The site addressed here, on a PLAT domain-containing protein from Tenacibaculum, posed a mixed chemical problem: its strands and loops set aromatic and aliphatic side chains among charged residues and exposed backbone groups. A binder had to cover the nonpolar surface while satisfying the polar groups beside it. All structures and outcomes below were predicted by computation, and none was tested experimentally.

Target sequence: MKEYLIWILLFTTATSSAQEKVFLNSGKTFKIEKKYYVNEIILNSDSTFIQRYYEFREKNGIESYKNSVPEIESNGTYSKSGKYYLFDQKSPNDFVNDYFKLTENKLIYLYCREGKWRKGARFKLKSE

Starting nanobody (VHH) sequence: EVQLVESGGGLVQAGGSLRLSCVASGIIVSRHALAWYRQPPGNERDWVATIVRRNLEYADSVKGRFTVSRDNAKNTLYLQMNSLEPEDTATYYCWDVFEEIWGQGTLVTVSS

Modelled complex:
């Protein structure tokens, strides 16, 4: 009995979630019926990521976005290459760029046009 | 460290063909945004072509004549140049777009 409880506790602590960093980009859409959105990127310490995109009719949906079902969801891995990072998506979509930079508190999408890099969407690290 | 080393430049007659190579180290060519630029004598560097994953983009002046390709086993980027003209005379550079690293360049001279 006591030995099984110790095993259960050790197993539970061993399976506790990896440390994660959550980055958010939010705002208004450009649709005819204006909506609000959250694009969430979760970077896990095991080099996996999750991306979720949410839309709302009202601005207060942004603060409570976790109570909603995402419109789009994707996952995969990320890796560092020199000064920047790459996403490797299992099923690519238009809400995740292939390349990004990380700062202390931001994730910044990168793209390339005519041989020059450009900054795209900026994601802020979510404060707990 | 990231290094890009171009080769394959030389003297060629107008109408001829030449293939340039860019051997990379410190990166994986298939995963990086890479470009070819050229600098004609006495002029600025001009963008020639870009490859990002499988997407290709060419400057208008070289479309239909130049082709970018890769050999992943050799970690090498290529520029195949056909129907060469004297205005293609330049030093050609390989460029890693996001690392912002140039190669040393390779000179191409097209004689009339």
């Amino acid at each position: 009995m006591k030995e099984y409880l110790i095993w259960i506790l050790l197993f539970t602590t061993a399976t506790s979630s990896a440390q994660e960093k959550v980055f958010l980009n939010s705002g208004k859409t450009f649709k005819i019926e204006k909506k609000y959105y959250v694009n969430e990127i979760i970077l896990n310490s095991d080099s996996t990521f999750i991306q979720r995109y949410y839309e709302f009719r009202e601005k207060n949906g942004i603060e409570s976005y976790k109570n909603s079902v995402p419109e789009i969801e994707s996952n995969g891995t990320y890796s560092k290459s020199g000064k920047y990072y790459l996403f490797d998506q299992k099923s690519p979509n238009d809400f995740v760029n292939d390349y990004f930079k990380l700062t202390e508190n931001k994730l910044i999408y990168l793209y390339c046009r005519e041989g020059k890099w450009r900054k795209g969407a900026r994601f802020k690290l979510k404060s707990e | 460290e990231v290094q890009l080393v171009e080769s394959g430049g030389g003297l060629v007659q107008a109408g001829g063909s030449l293939r340039l190579s860019c051997v990379a180290s410190g990166i994986i060519v298939s995963r990086h945004a890479l470009a070819w630029y050229r600098q004609p004598p006495g002029n600025e560097r001009d963008w020639v072509a870009t490859i990002v994953r499988r997407n290709l983009e060419y400057a208008d002046s070289v479309k239909g004549r130049f082709t970018v390709s890769r050999d992943n086993a050799k970690n090498t980027l290529y520029l195949q140049m056909n129907s060469l003209e004297p205005e293609d005379t330049a030093t050609y550079y390989c460029w890693d777009v996001f690392e912002e690293i140039w190669g040393q360049g390779t000179l191409v001279t097209v004689s009339s």

Residues are numbered sequentially along each chain, without an antibody numbering scheme. Each mutation was made in the binder, on the running best, which was initially the starting design.

R53G pushed predicted binding downward. In CDR2, the arginine had formed salt bridges with target D88 and D98 and a hydrogen bond to the backbone of target F87. Glycine only grazed target D98 and Y99, so the loss probably reflected an acidic patch left without its cationic partner.

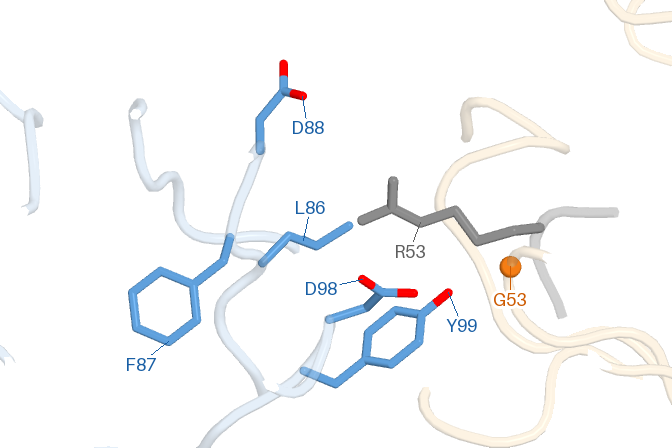
R53G is shown near target F87, D88 and D98, with the old side chain in gray, the new one in orange and target residues in blue. Dashes in these pictures mark polar contacts in a single prediction; the text follows the consensus of the predictions, so the two can differ.

The V97H variant was predicted to bind the target far worse. The CDR3 valine had rested against target C112, G115, K116 and W117. With histidine, the complex could not be modelled reliably, so any explanation is tentative, but a rigid, polar ring may have suited this niche poorly.

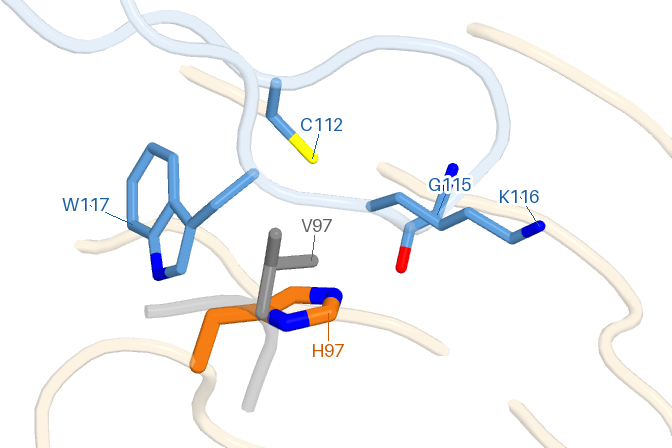
V97H is shown with target C112, G115, K116 and W117.

The predicted outcome of F98L for engagement of the target was an improvement. The CDR3 phenylalanine had contacted target Y84, Y99, L110, Y111 and W117. Leucine kept Y99 and W117 but exchanged the others for S81 and L86. Binder E99 and E100 gained hydrogen bonds to target S81 and Y84, respectively, although binder R53 lost its salt bridge to target D88. The smaller side chain apparently let CDR3 settle differently, and this variant became the running best.

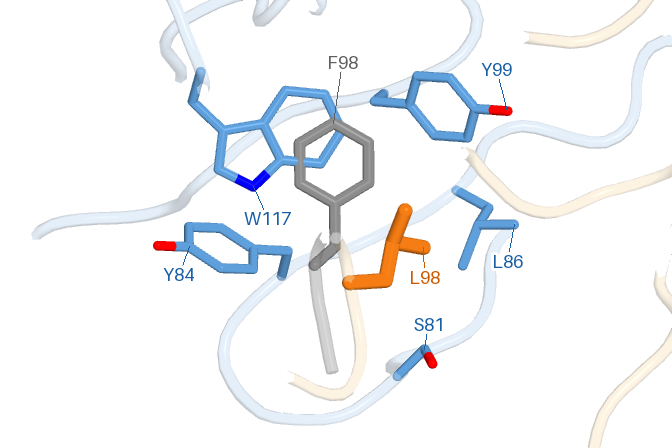
F98L is shown with target S81, Y84, L86, Y99 and W117, with the old binder overlaid on the new pose.

With H32S, modelled binding deteriorated relative to the running best. By this stage the CDR1 histidine only brushed target S81, L86 and Y99, and serine lay just as loosely near target Y84 and Y99. However, binder L98 lost contact with target S81 and L86, and binder E99 lost its hydrogen bond to S81. The histidine may therefore have helped indirectly, by positioning CDR3.

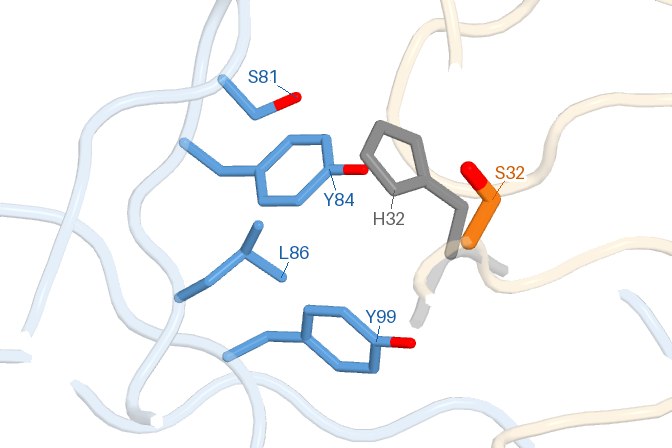
H32S is shown with target S81, Y84, L86 and Y99.

The binder carrying E99Y fell far short of the running best in predicted binding. The CDR3 glutamate had hydrogen-bonded to target S81 and the backbone of target G82. Tyrosine touched both residues but made neither bond, suggesting that surface contact could not replace polar pairing here.

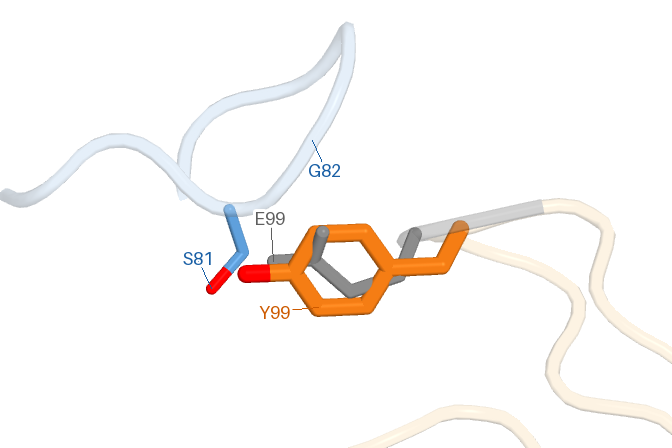
E99Y is shown with target S81 and G82.

Relative to the running best, A35E seemed to strongly disfavor complex formation in the model. The alanine, at the end of CDR1, had made only glancing contact with target G115. The glutamate variant gave no dependable structure of the complex, so crowding or burial of its charge remained only a possible cause.

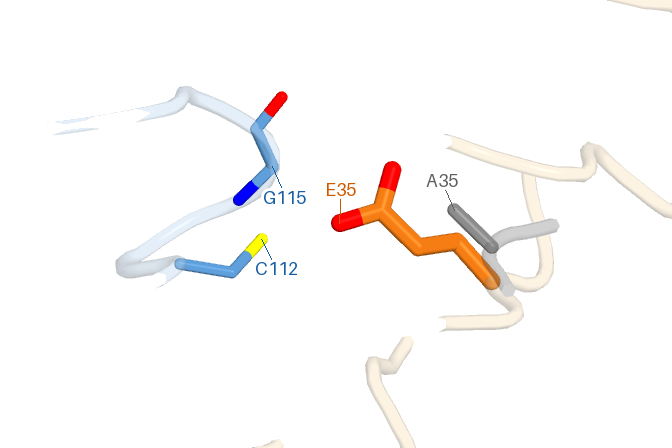
A35E is shown with target C112 and G115.

L98I drove predicted binding sharply downward. Isoleucine retained the leucine's contacts with target S81, L86, Y99 and W117 and added Y84, while binder E99 lost its close contact with target S81. These changes did not explain so large a loss, although branching next to the backbone may have strained CDR3.

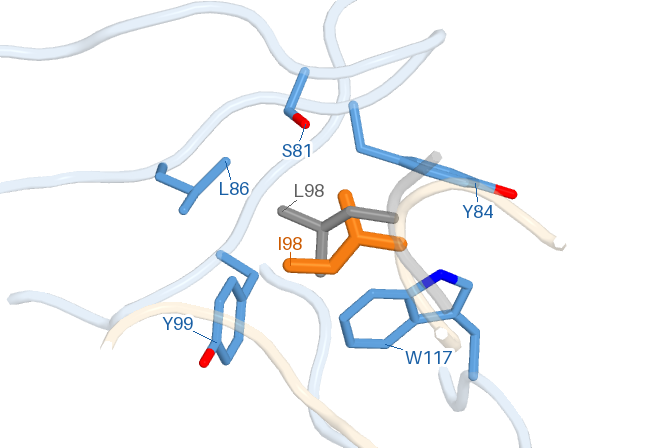
L98I is shown with target S81, Y84, L86, Y99 and W117.

The E100I variant was expected to bind the target much worse. This CDR3 glutamate had formed a salt bridge with target K83 and a hydrogen bond with target Y84. Isoleucine could make neither and scarcely reached K83, while binder L98 and E99 lost close contact with target S81. The position appeared to call for a polar, preferably acidic, side chain.

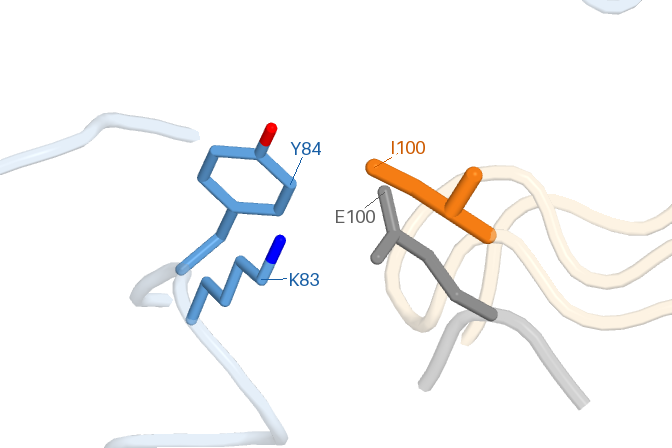
E100I is shown with target K83 and Y84.

For V97L, the computed result was better engagement of the target. The valine had been lying against target C112, G115 and W117, whereas leucine met C112, K116 and W117 and hydrogen-bonded to W117 through its backbone. Binder A33, W47 and L98 gained contacts with target W117, G115 and Y84, respectively, while binder R53 lost its bond to target F87. The longer aliphatic side chain probably filled the niche better, and V97L was carried forward with F98L.

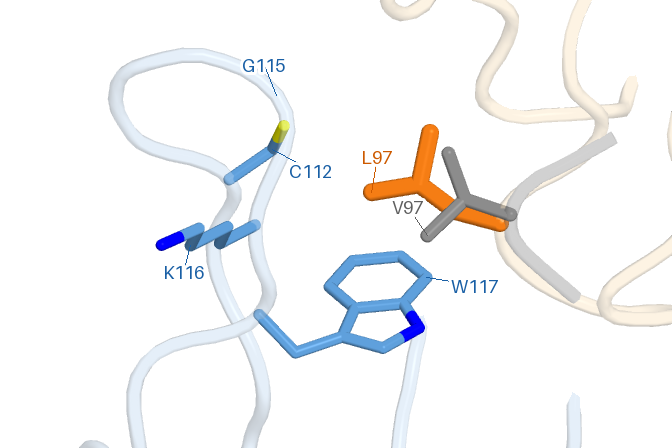
V97L is shown with target C112, G115, K116 and W117.

With A33Y, predicted binding deteriorated greatly. The CDR1 alanine had sat against target Y99 and W117, and tyrosine traded Y99 for C112. Binder T50 lost its hydrogen bond to the backbone of target G115, and binder V52 lost contact with target C112, suggesting that the ring displaced neighboring interactions.

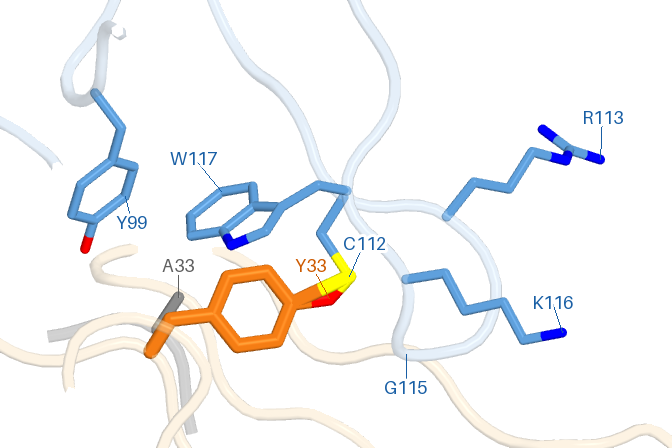
A33Y is shown with target Y99, C112, G115 and W117.

The binder carrying A33M underperformed the running best by a wide margin in modelled binding. Methionine kept the alanine's contacts with target Y99 and W117 and added C112, but binder T50 and V52 suffered the same losses as with tyrosine. Because a flexible chain and a rigid ring both fared badly, size was the likely limit.

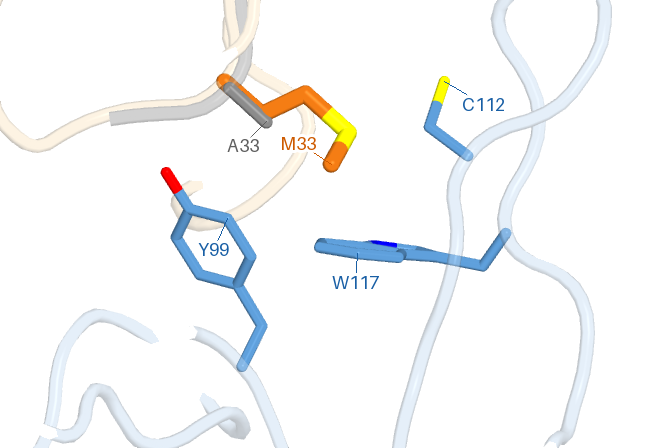
A33M is shown with target Y99, C112 and W117.

Compared with the running best, L97T was predicted to make complex formation far less favorable. Threonine kept the backbone hydrogen bond to target W117 and added a side-chain bond, but gave up the leucine's contacts with target C112 and K116. Binder E100 also disengaged from target Y84. The added bond apparently could not compensate for the lost nonpolar contact.

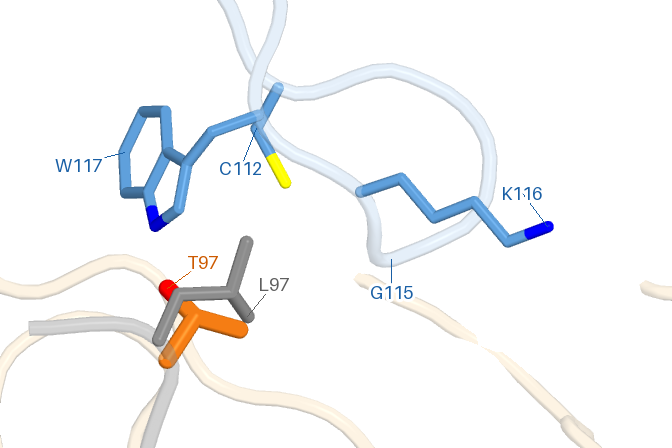
L97T is shown with target C112, G115, K116 and W117.

V52A pushed predicted binding upward. The CDR2 valine had touched target Y99 and C112, and alanine kept only Y99. The adjacent binder R53, however, regained its hydrogen bond to the backbone of target F87 and its salt bridge with target D88, and bonded to target Y99 through its own backbone. Removing bulk probably let CDR2 seat more closely. V52A joined F98L and V97L in the running best.

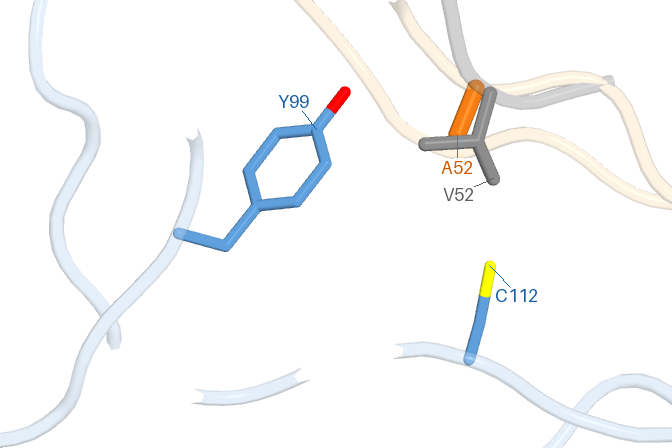
V52A is shown with target Y99 and C112.

The E99H variant was computed to bind the target worse. Histidine preserved the glutamate's hydrogen bond to the backbone of target G82 but not the one to target S81. Binder L98 and E100 gained contacts with target K83, while binder R31 and R54 lost hydrogen bonds to target Y99 and N93, respectively. Tyrosine had also forfeited the S81 bond, which suggested that this interaction mattered.

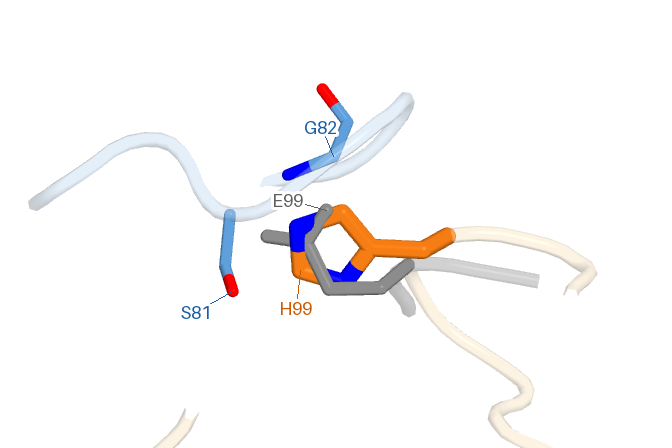
E99H is shown with target S81 and G82.

The predicted outcome of L97D for target engagement was a large loss. Aspartate retained contact and the backbone bond with target W117, but not the leucine's contacts with target C112, G115 and K116. Binder T50 also lost its bond to G115. Together with histidine and threonine, this result pointed to a niche that preferred hydrocarbon, despite the nearby lysine.

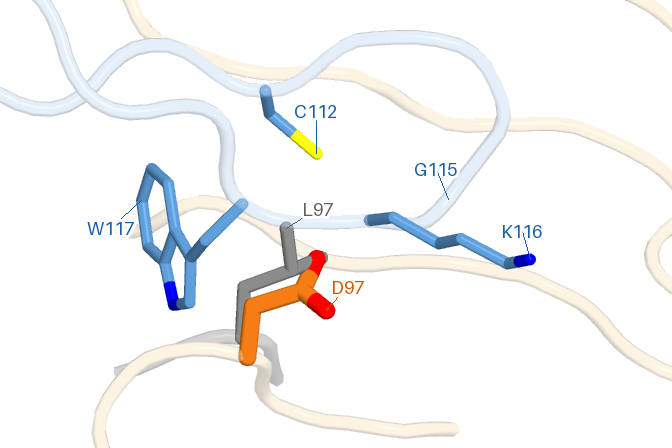
L97D is shown with target C112, G115, K116 and W117.

With R53K, predicted binding remained essentially unchanged. Lysine kept the salt bridge to target D88, the contact with target D98 and the backbone bond to target Y99. It lacked the arginine's D98 salt bridge and F87 hydrogen bond, and binder N55 lost its bond to the backbone of target C112. Given the loss with glycine, a long cationic side chain seemed to be the main requirement. The running best retained arginine.

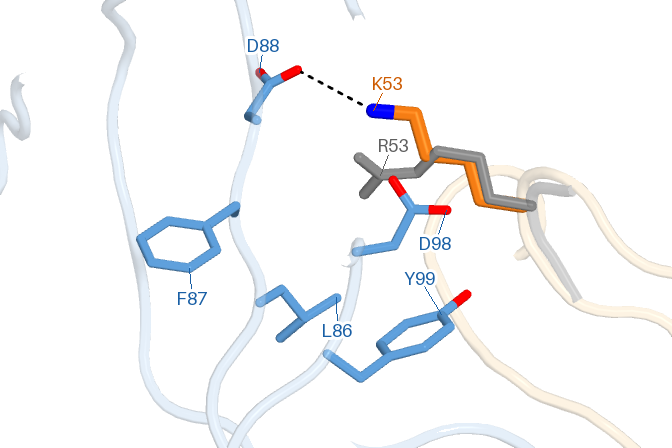
R53K is shown with target F87, D88, D98 and Y99.

The best design overall carried V52A+V97L+F98L. It was predicted to bind far better than the starting design, and its interface was modelled with confidence.

Final sequence: EVQLVESGGGLVQAGGSLRLSCVASGIIVSRHALAWYRQPPGNERDWVATIARRNLEYADSVKGRFTVSRDNAKNTLYLQMNSLEPEDTATYYCWDLLEEIWGQGTLVTVSS

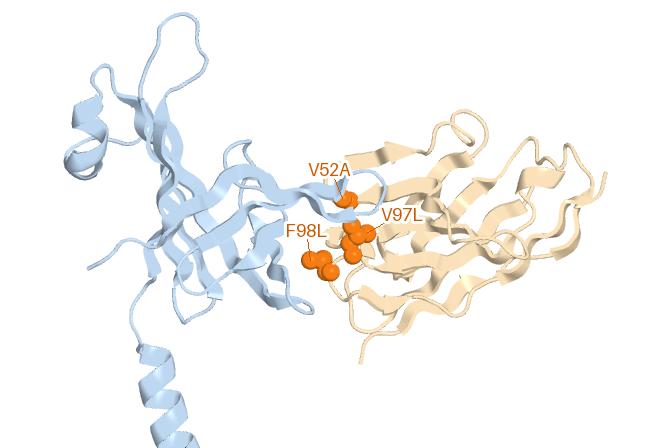
The whole final complex is shown with the target in pale blue, the binder in pale orange and the side chains that differ from the start as orange spheres.

The predictions favored a binder with an aliphatic center and polar flanks. Leucines at binder positions 97 and 98 covered the surface around target W117, the first reaching C112 and K116 and the second Y84, L86 and Y99. On one flank, glutamates at binder 99 and 100 paired with target S81, G82, K83 and Y84. On the other, arginine or lysine at binder 53 met target D88 and D98. Alanine was preferred at binder 33, 35 and 52, and histidine over serine at 32. The predictions disfavored polar residues at 97, isoleucine or phenylalanine in place of leucine at 98, bulk at 33, glutamate at 35, and removal of the charged side chains at 53, 99 and 100.